Antibody mutations against a lumazine-binding protein

Target, the lumazine-binding protein from Alphaproteobacteria: MALDISHAPAGLTQAVTRYFDALYFCDTDLLQRVFHPAASLFDADDGRIFADPISCYHDTILRRSPPAALNAPREDEILFVDLLSDAAATVKVRVRIHNNRFSDHLMFAHDGSEWRIVAKLWHLDEVAADA

Starting antibody Fv, numbered sequentially along its heavy (H:) and light (L:) chains, with target residues left unprefixed: VH: QITLKESGPTLVKPTQTLTLTCTVSGFDLKIRYLNWIRQPPGKALEWLGVIITEKLAYYNAAFMSRLTITKDNSKNQVVLTMNNMDPVDTATYYCARTSIRFEDRDFDYWGQGTLVTVSS VL: DIQMTQSPSSLSASVGDRVTITCKASQDIYNALAWYQQKPGKAPKLLIYDARRLDTGVPDRFSGSGYGTDFTFTISSLQPEDIATYFCQQGLSYPLTFGQGTKLEIK

Computed backbone of the complex, before any changes:
């Protein structure tokens, strides 16, 4: 089910699209545009919290085999948008990278020109069981 | 809390088929990749393959003609089958879980290992 | 296949010494390198991932560095419990491959 994003600022939806494209094409220029350089990525696994700066994720994207190059299935979805103001929001998305399906909470802030991700909390939901 | 345990130890005669079972607990096998890795006595570790889903596995080309890895999510088990065993296949065999940090392909948890001896 | 070459193959050091082990990949693996500790009769234990990130609970006397083809593992002040074989592993492409290991002993 697609979330009705007609109530989200158009610039926010465009920034989320850049995020999805950065991951599908492994486009580090799009990644640098959509992430704030001080951003960190977090997950919890096995009772531990991991915190990685965006520079670690940049290195991961740089070395990843792009899903696009393999014609991998694309399952991008915006599930929820929560605005704090016209300059601050949290967006919940679902994204597939190869066989891994993730849910992300993306915290966005607007810098006067563009929306940028300042924090990402992610979770591996499922490994795709394609027939 | 998180455990992986290989069946065995096992003595196998040359030409026979090896079957090893890795039983896991403390995590959801449906959403994790499991590997088989072996260490011949006094030698480097050798990666044999990974099982991703019940239908998808990747194998080291050096072994793929005689190697099958299967995954039964309902039993929390991963099974290695290796045909036509030879004395050079004598090693400690490990199952190991792939980390999910940024699609890393390192191994965050290992079983204790099981000795497989191939001799007549 | 990506070959991983470790140096030295064995090493003797005193408690308190700084220990350095190197690992060279046969091609660019970016930061896709892990370091493991294996004590006699035990399974390997992950210490470092992404070349320089400590796994949770690993003492900070352990560190890793490098990018591309040349990687370094360091113990800043050797402790008696650090007796083990240490090895690197590349995670960039299948087949995943390991260095041959460095056996570390206390003088």
């Amino acid at each position: 089910m697609a979330l009705d994003i007609s109530h989200a600022p158009a610039g926010l939806t465009q920034a989320v699209t850049r995020y999805f494209d950065a991951l599908y094409f492994c486009d580090t220029d799009l990644l640098q545009r959509v992430f704030h350089p001080a951003a960190s990525l977090f997950d919890a696994d096995d009772g531990r919290i991991f915190a990685d700066p965006i520079s670690c994720y940049h290195d991961t994207i740089l070395r990843r085999s792009p899903p696009a190059a393999l014609n991998a299935p694309r399952e991008d979805e915006i599930l929820f948008v929560d605005l704090l103001s016209d300059a601050a929001a949290t967006v919940k998305v679902r994204v597939r990278i190869h066989n891994n399906r993730f849910s992300d909470h993306l915290m966005f802030a607007h810098d006067g020109s563009e929306w940028r991700i300042v924090a990402k909390l992610w979770h591996l939901d499922e490994v795709a069981a394609d027939a | 809390q998180i455990t992986l345990k290989e069946s065995g130890p096992t003595l196998v005669k040359p030409t026979q088929t090896l079957t090893l079972t890795c039983t896991v607990s403390g995590f959801d096998l449906k959403i994790r990749y499991l590997n088989w890795i072996r260490q011949p006595p006094g030698k480097a570790l050798e990666w044999l393959g990974v099982i991703i889903t019940e239908k998808l596995a990747y194998y080291n080309a050096a072994f793929m003609s005689r190697l099958t890895i299967t995954k039964d999510n309902s039993k929390n088990q991963v099974v290695l089958t290796m045909n036509n065993m030879d004395p050079v296949d004598t090693a400690t065999y490990y199952c190991a879980r792939t980390s999910i940090r940024f699609e890393d392909r390192d191994f965050d948890y290992w079983g204790q290992g099981t000795l497989v001896t191939v001799s007549s | 296949d990506i070959q991983m070459t470790q140096s030295p193959s064995s090493l003797s050091a005193s408690v308190g010494d700084r220990v350095t082990i190197t690992c060279k990949a046969s091609q660019d693996i970016y930061n896709a390198l892990a370091w493991y500790q294996q004590k006699p009769g035990k399974a390997p234990k992950l210490l470092i991932y992404d070349a320089r990130r400590l796994d949770t609970g690993v003492p900070d006397r352990f560190s890793g560095s490098g990018y591309g083809t040349d990687f370094t593992f360091t113990i800043s002040s050797l402790q008696p419990e650090d007796i083990a074989t240490y090895f690197c592993q590349q995670g960039l492409s299948y087949p995943l491959t390991f260095g041959q290991g460095t056996k570390l002993e206390i003088k």

Every structure and binding outcome here comes from prediction, not measurement.

Problem: The starting design is the first incumbent. What happens when it receives H:Y33M in CDR-H1 and L:L92I in CDR-L3?

Solution: The mutant is predicted to bind worse and is set aside. H:Tyr33 hydrogen-bonds to the target's Asn100 and rests against Val127, whereas methionine, lacking the ring and hydroxyl, finds no lasting partner. L:Ile92 lies against Arg63 as leucine does, though L:Tyr30 loses touch with Leu62. Removing H:Tyr33 seems the likelier cause, but the mutations are not tested separately.

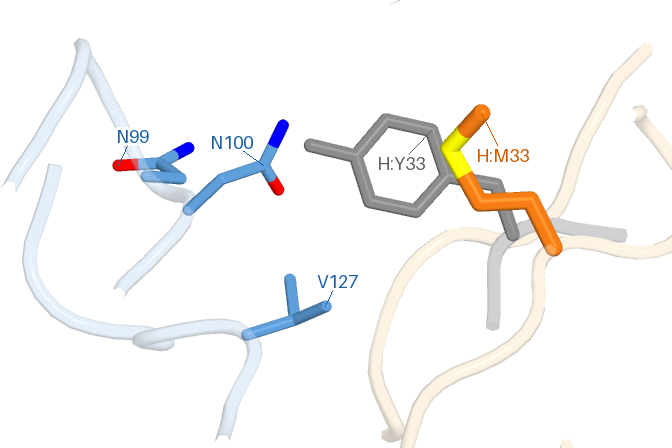
H:Y33M near Asn99, Asn100 and Val127, with the old side chain gray, the new one orange and target residues blue. In every panel, a dashed line is a polar contact in that particular model; only those that persist from model to model count as bonds in the text.

Problem: How does H:T53V in CDR-H2 fare together with H:Y109D in CDR-H3?

Solution: Predicted binding is about the same, so neither is kept. H:Thr53 only grazes Val127 and Ala128, while the nonpolar valine settles against Val127 and Ala129. H:Tyr109 brushes Asp46 and Arg48, and its replacement puts a negative charge beside Asp46. Improved packing and charge repulsion may cancel, or both may matter little.

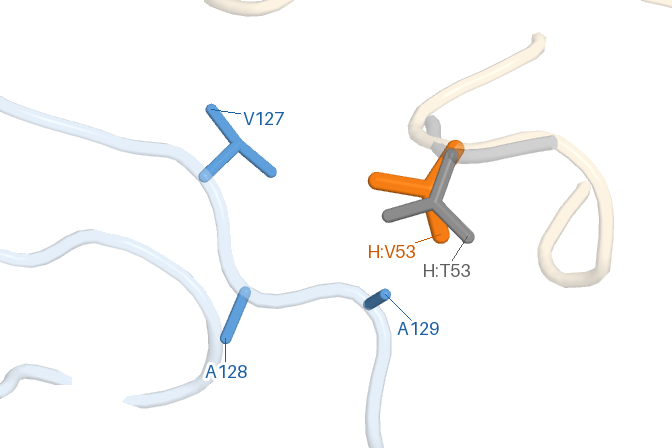
H:T53V with target Val127, Ala128 and Ala129.

Problem: What does shortening a CDR-H3 side chain with H:I100V do?

Solution: The mutant is predicted to bind much like the incumbent, which stays. Valine preserves isoleucine's hydrophobic contacts with Trp122 and Leu124, suggesting that this patch accepts a smaller side chain. The neighbouring H:Arg101 loses its salt bridge to Asp45 at no evident cost.

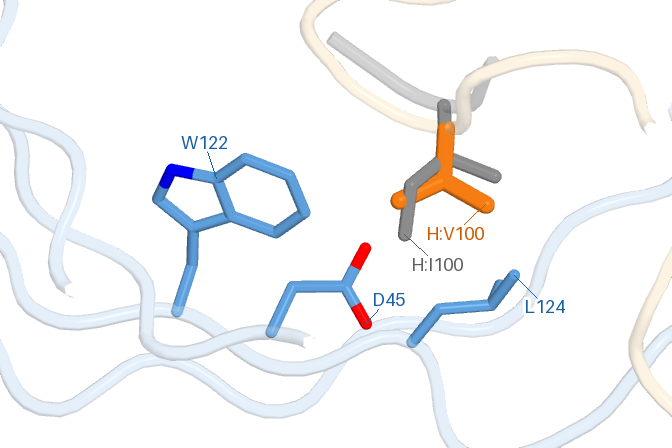
H:I100V with target Asp45, Trp122 and Leu124.

Problem: What about the same substitution in CDR-H1, H:I31V?

Solution: Again the prediction hardly moves, and isoleucine remains. Either side chain lies against Glu126, on a target strand, so isoleucine's extra carbon appears to add little.

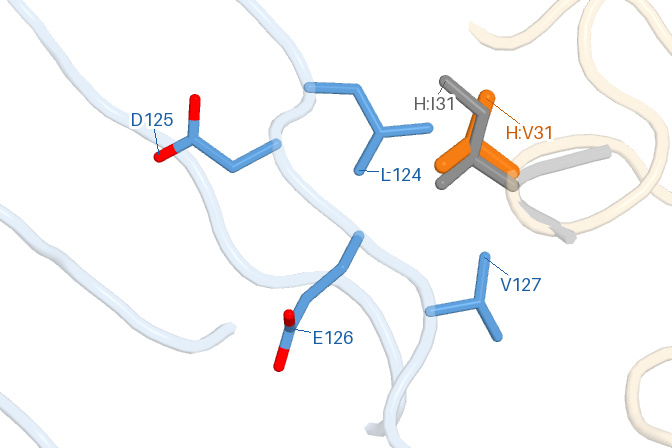
H:I31V beside the target stretch from Leu124 to Val127.

Problem: How does CDR-H3 respond to H:I100M combined with H:F102D?

Solution: This mutant is predicted to bind about as well as the incumbent and is not adopted. Methionine keeps isoleucine's contact with Leu124 but not with Trp122. H:Phe102 lies against Asp52, Tyr57 and Thr60; aspartate retains Tyr57 and Thr60 and adds a salt bridge to Arg64. Meanwhile H:Arg32 gains a bridge to Asp46, and H:Arg101 switches from Asp45 to Asp52. New charge pairs may compensate for lost packing.

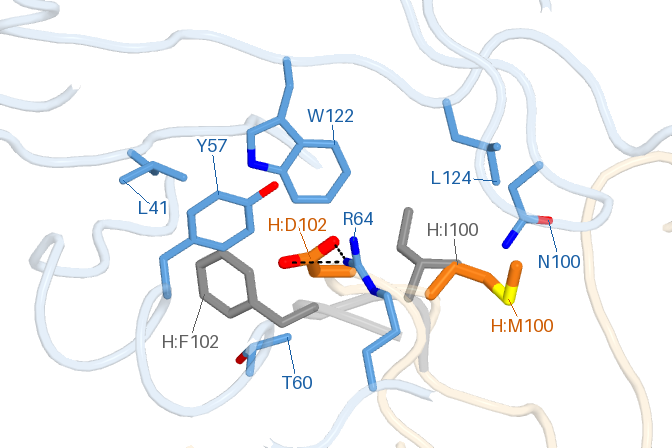
H:F102D and H:I100M among target residues including Tyr57, Thr60, Arg64, Trp122 and Leu124.

Problem: What follows from exchanging a charge for an aromatic ring with L:R53Y in CDR-L2?

Solution: Binding is predicted to stay level, and arginine is retained. L:Arg53 hydrogen-bonds to the Ala51 backbone, pairs with Asp52 and touches Cys56. Tyrosine gives up the polar interactions and lies against Pro53 and Cys56, while H:Arg101 loses its bridge to Asp45. Packing of the ring against proline plausibly makes up the difference.

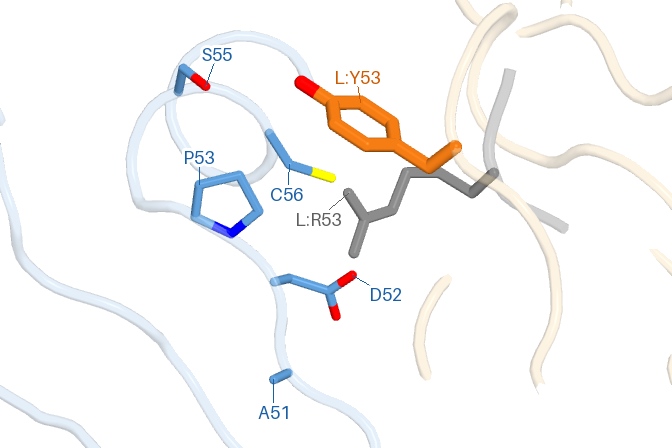
L:R53Y with target Ala51, Asp52, Pro53, Ser55 and Cys56.

Problem: What is the effect of H:K55R in CDR-H2?

Solution: No real change in binding is predicted, and the incumbent stands. Lysine has no persistent contact with the target, and arginine merely skims Ala129 near its C-terminus. The position seems too peripheral for this conservative swap to register.

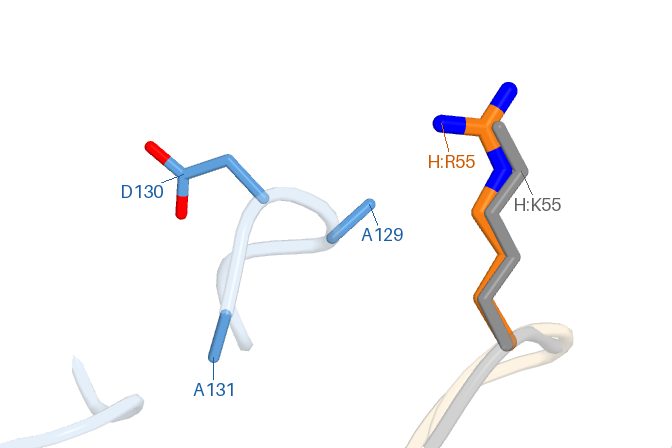
H:K55R with target Ala129, Asp130 and Ala131.

Problem: H:D104N replaces an acid in CDR-H3 with its amide. How does the mutant compare?

Solution: It is predicted to bind better and becomes the incumbent. The salt bridge from H:Asp104 to Arg63, on a target helix, becomes a hydrogen bond, and L:Thr56 gains a hydrogen bond to Arg48. Giving up a salt bridge can sound costly, but this face of the target is rich in aspartates. A neutral amide may engage Arg63 with less repulsion from the wider surface and a smaller penalty for shedding water.

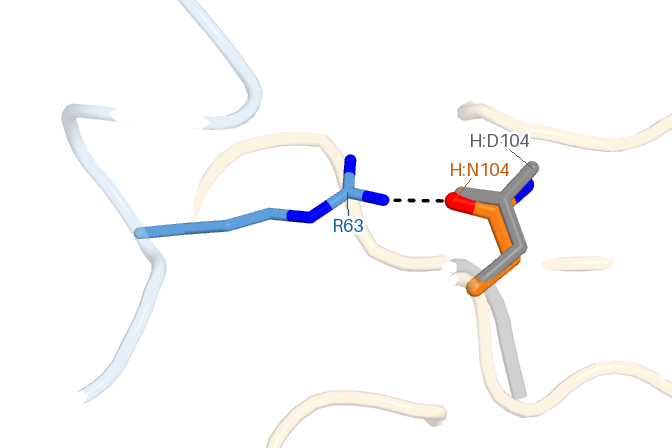
H:D104N with target Arg63.

Problem: With H:Asn104 in place, what does L:D55S in CDR-L2 do?

Solution: The mutant is predicted to bind about equally well and is not kept. In this incumbent L:Asp55 has only a glancing contact with Arg48, and serine has no stable partner, so there is probably little to lose.

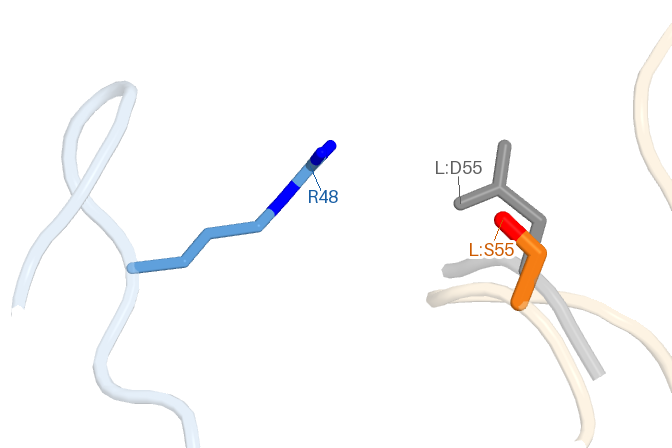
L:D55S with target Arg48.

Problem: What comes of pairing H:F102L in CDR-H3 with L:N31T in CDR-L1?

Solution: The double mutant is predicted to bind better, and both mutations are carried forward. Where phenylalanine lies against Asp52, Tyr57 and Thr60, leucine meets Asp52 and Cys56, with backbone hydrogen bonds to Thr60 and Arg63. L:Thr31 keeps asparagine's hydrogen bond to Arg63 and also leans on Asp59.

Elsewhere, H:Arg101 reaches Trp122, and hydrogen bonds form from H:Tyr109 to Arg48 and from L:Tyr49 to Asp52. H:Ile100 releases Leu124, and L:Thr56 loses its hydrogen bond to Arg48. The loops may sit more snugly along the helix, but neither mutation can claim the credit alone.

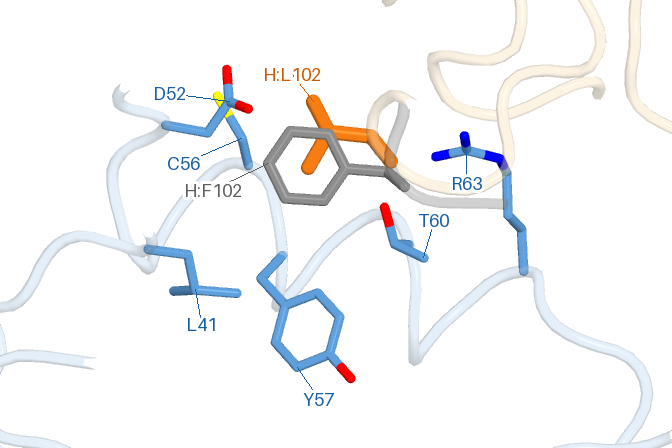
H:F102L with target Leu41, Asp52, Cys56, Tyr57, Thr60 and Arg63.

Problem: H:I31K puts a positive charge in CDR-H1, near acidic target residues. What results?

Solution: Predicted binding is essentially unchanged, so isoleucine stays. Lysine rests against Asp125 instead of Glu126 but forms no salt bridge, and the hydrogen bonds from H:Asn104 to Arg63 and from H:Tyr109 to Arg48 disappear. Placing opposite charges near each other does not guarantee that they pair.

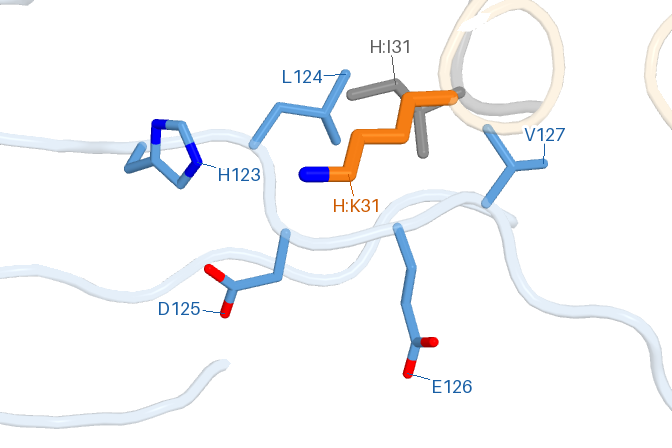
H:I31K beside the target stretch from His123 to Val127.

Problem: How does the incumbent respond to L:I29D in CDR-L1?

Solution: The mutant is predicted to bind similarly and is passed over. Isoleucine scarcely reaches Arg63, and aspartate makes no sustained contact, so the new charge apparently goes unused.

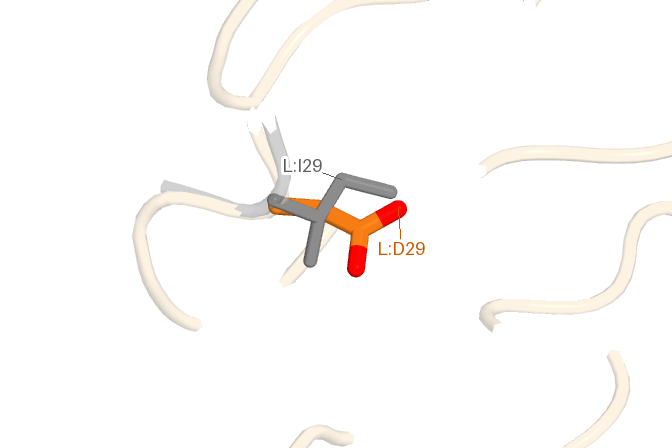
L:I29D, with no target residue near enough to be drawn.

Problem: What happens when H:R32N removes a positive charge from CDR-H1?

Solution: This mutant is predicted to bind better and takes over as incumbent. H:Arg32 forms a salt bridge with Asp45, whereas asparagine has no regular partner on the target. The bridges from H:Arg97 to Asp46 and from H:Arg101 to Asp45 also go, as does the hydrogen bond from H:Asn104 to Arg63. In return, H:Ile100 regains Leu124, and H:Tyr109 both presses against and hydrogen-bonds to Asp46. Removing the long arginine may let CDR-H3 resettle, but the contacts do not clearly explain the gain.

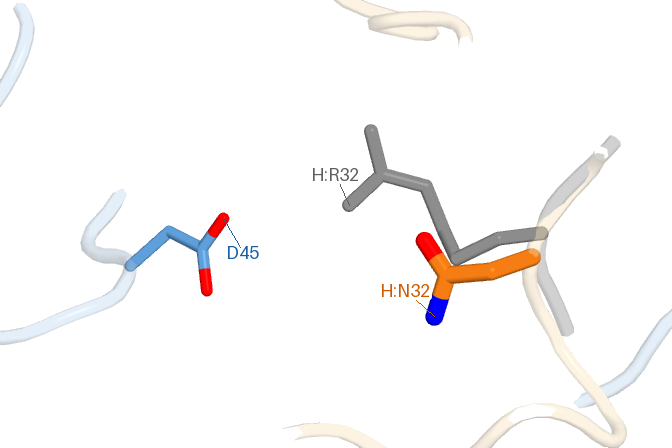
H:R32N with target Asp45.

Problem: What does a smaller polar side chain in CDR-H3, H:N104S, do to this incumbent?

Solution: The mutant is predicted to bind far worse, so asparagine stays. H:Asn104 now only brushes Arg63, yet with serine the antibody cannot be placed reliably on the target. So faint a contact does not explain so large a drop. Aspartate and asparagine have similar shapes and may both support a loop conformation that serine cannot.

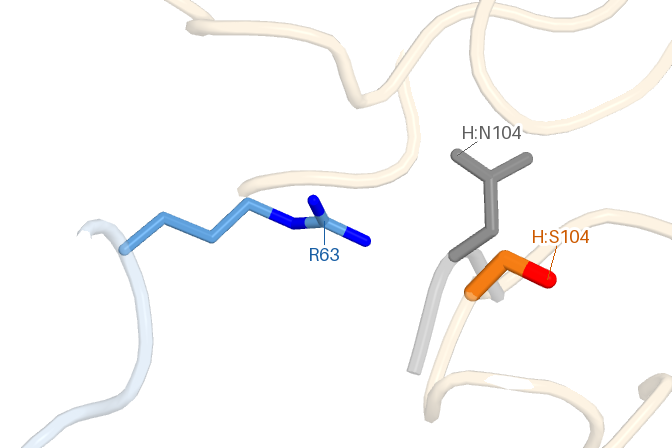
H:N104S near target Arg63, with the mutant laid onto the incumbent's pose.

Problem: How do H:E103D in CDR-H3 and L:R53W in CDR-L2 fare together?

Solution: Worse binding is predicted, and both are dropped. The shorter H:Asp103 keeps glutamate's contact with Thr60 and salt bridge to Arg64 but lacks the backbone hydrogen bond to Arg63. Tryptophan still covers Pro53 and Cys56 but forfeits arginine's bonds to Ala51 and Asp52. L:Thr31 also loses its packing with Asp59, and L:Tyr49 with Phe50 and Asp52, although H:Asn104 recovers its hydrogen bond to Arg63. Either mutation could be responsible, and the earlier tolerance of L:Tyr53 cautions against simply blaming the missing arginine.

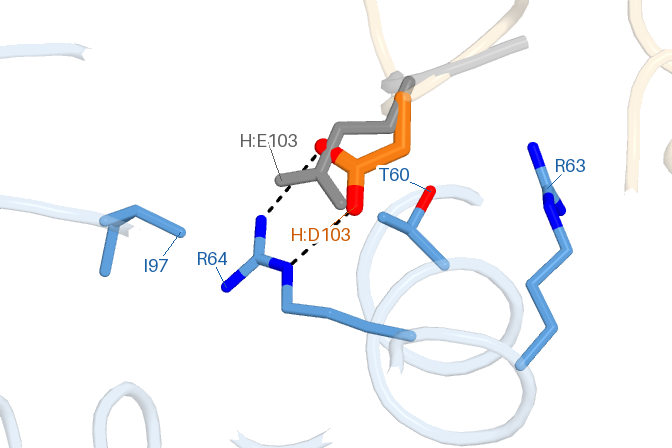
H:E103D with target Thr60, Arg63, Arg64 and Ile97.

Problem: What is the effect of swapping isomers in CDR-H3 with H:L102I?

Solution: The mutant is predicted to bind worse, and leucine is retained. H:Leu102 nestles against Asp52, Cys56 and Tyr57, with backbone hydrogen bonds to Thr60 and Arg63. Isoleucine loses these contacts and touches Leu124 instead. Because the side chains are equal in size, shape is the likely cause: unlike leucine, phenylalanine or aspartate, isoleucine branches right beside the backbone, which may keep the loop from fitting against the helix.

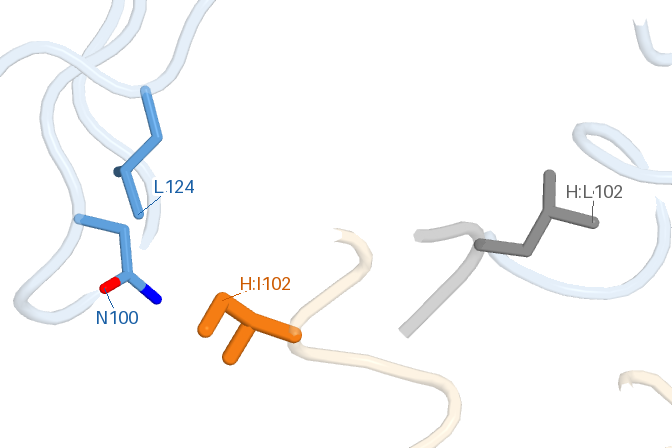
H:L102I near target Asn100 and Leu124, with the incumbent laid onto the mutant's pose.

The best design overall carries H:R32N, H:F102L, H:D104N and L:N31T. It is predicted to bind far better than the start, with a confidently modelled interface.

Its sequence: VH: QITLKESGPTLVKPTQTLTLTCTVSGFDLKINYLNWIRQPPGKALEWLGVIITEKLAYYNAAFMSRLTITKDNSKNQVVLTMNNMDPVDTATYYCARTSIRLENRDFDYWGQGTLVTVSS VL: DIQMTQSPSSLSASVGDRVTITCKASQDIYTALAWYQQKPGKAPKLLIYDARRLDTGVPDRFSGSGYGTDFTFTISSLQPEDIATYFCQQGLSYPLTFGQGTKLEIK

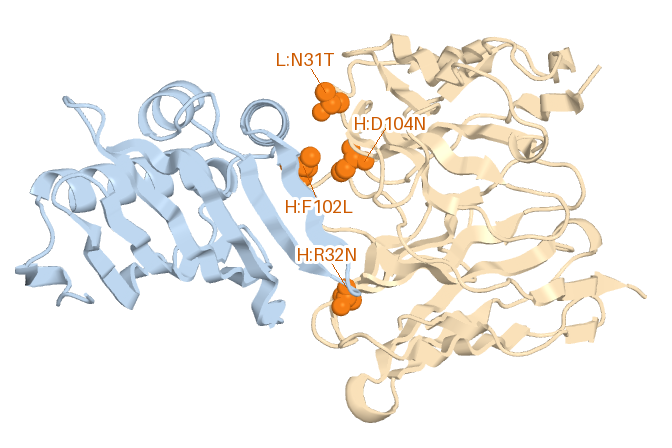
The whole final complex, with the target pale blue, the antibody pale orange and the side chains that differ from the start as orange spheres.

The predictions favor a binder whose CDR-H3 spans the target's strands and adjoining helix. On the strands, a hydrophobic side chain such as H:Ile100 covers the target's Phe102, Trp122 and Leu124, while H:Arg101 pairs with Asp43 and lies against Phe50. Along the helix, the preferred set is H:Leu102 for packing, H:Glu103 for a salt bridge to Arg64, and the neutral amide of H:Asn104.

Around this core, the favored design surrounds Arg63 with packing from L:Tyr30, L:Ala32 and L:Leu92, a hydrogen bond from L:Thr31 and the negative charge of L:Asp50. Tyrosines combine packing with hydrogen bonding: H:Tyr33 at Asn100 and Val127, H:Tyr109 at Asp46 and Arg48, and L:Tyr49 at Phe50 and Asp52. Despite the acidic surface, neutral H:Asn32 is preferred to arginine.

The predictions argue against serine in place of H:Asn104, isoleucine in place of H:Leu102, and the combinations H:Y33M with L:L92I and H:E103D with L:R53W. Overall, they appear to favor a well-fitted CDR-H3 over additional charge pairs.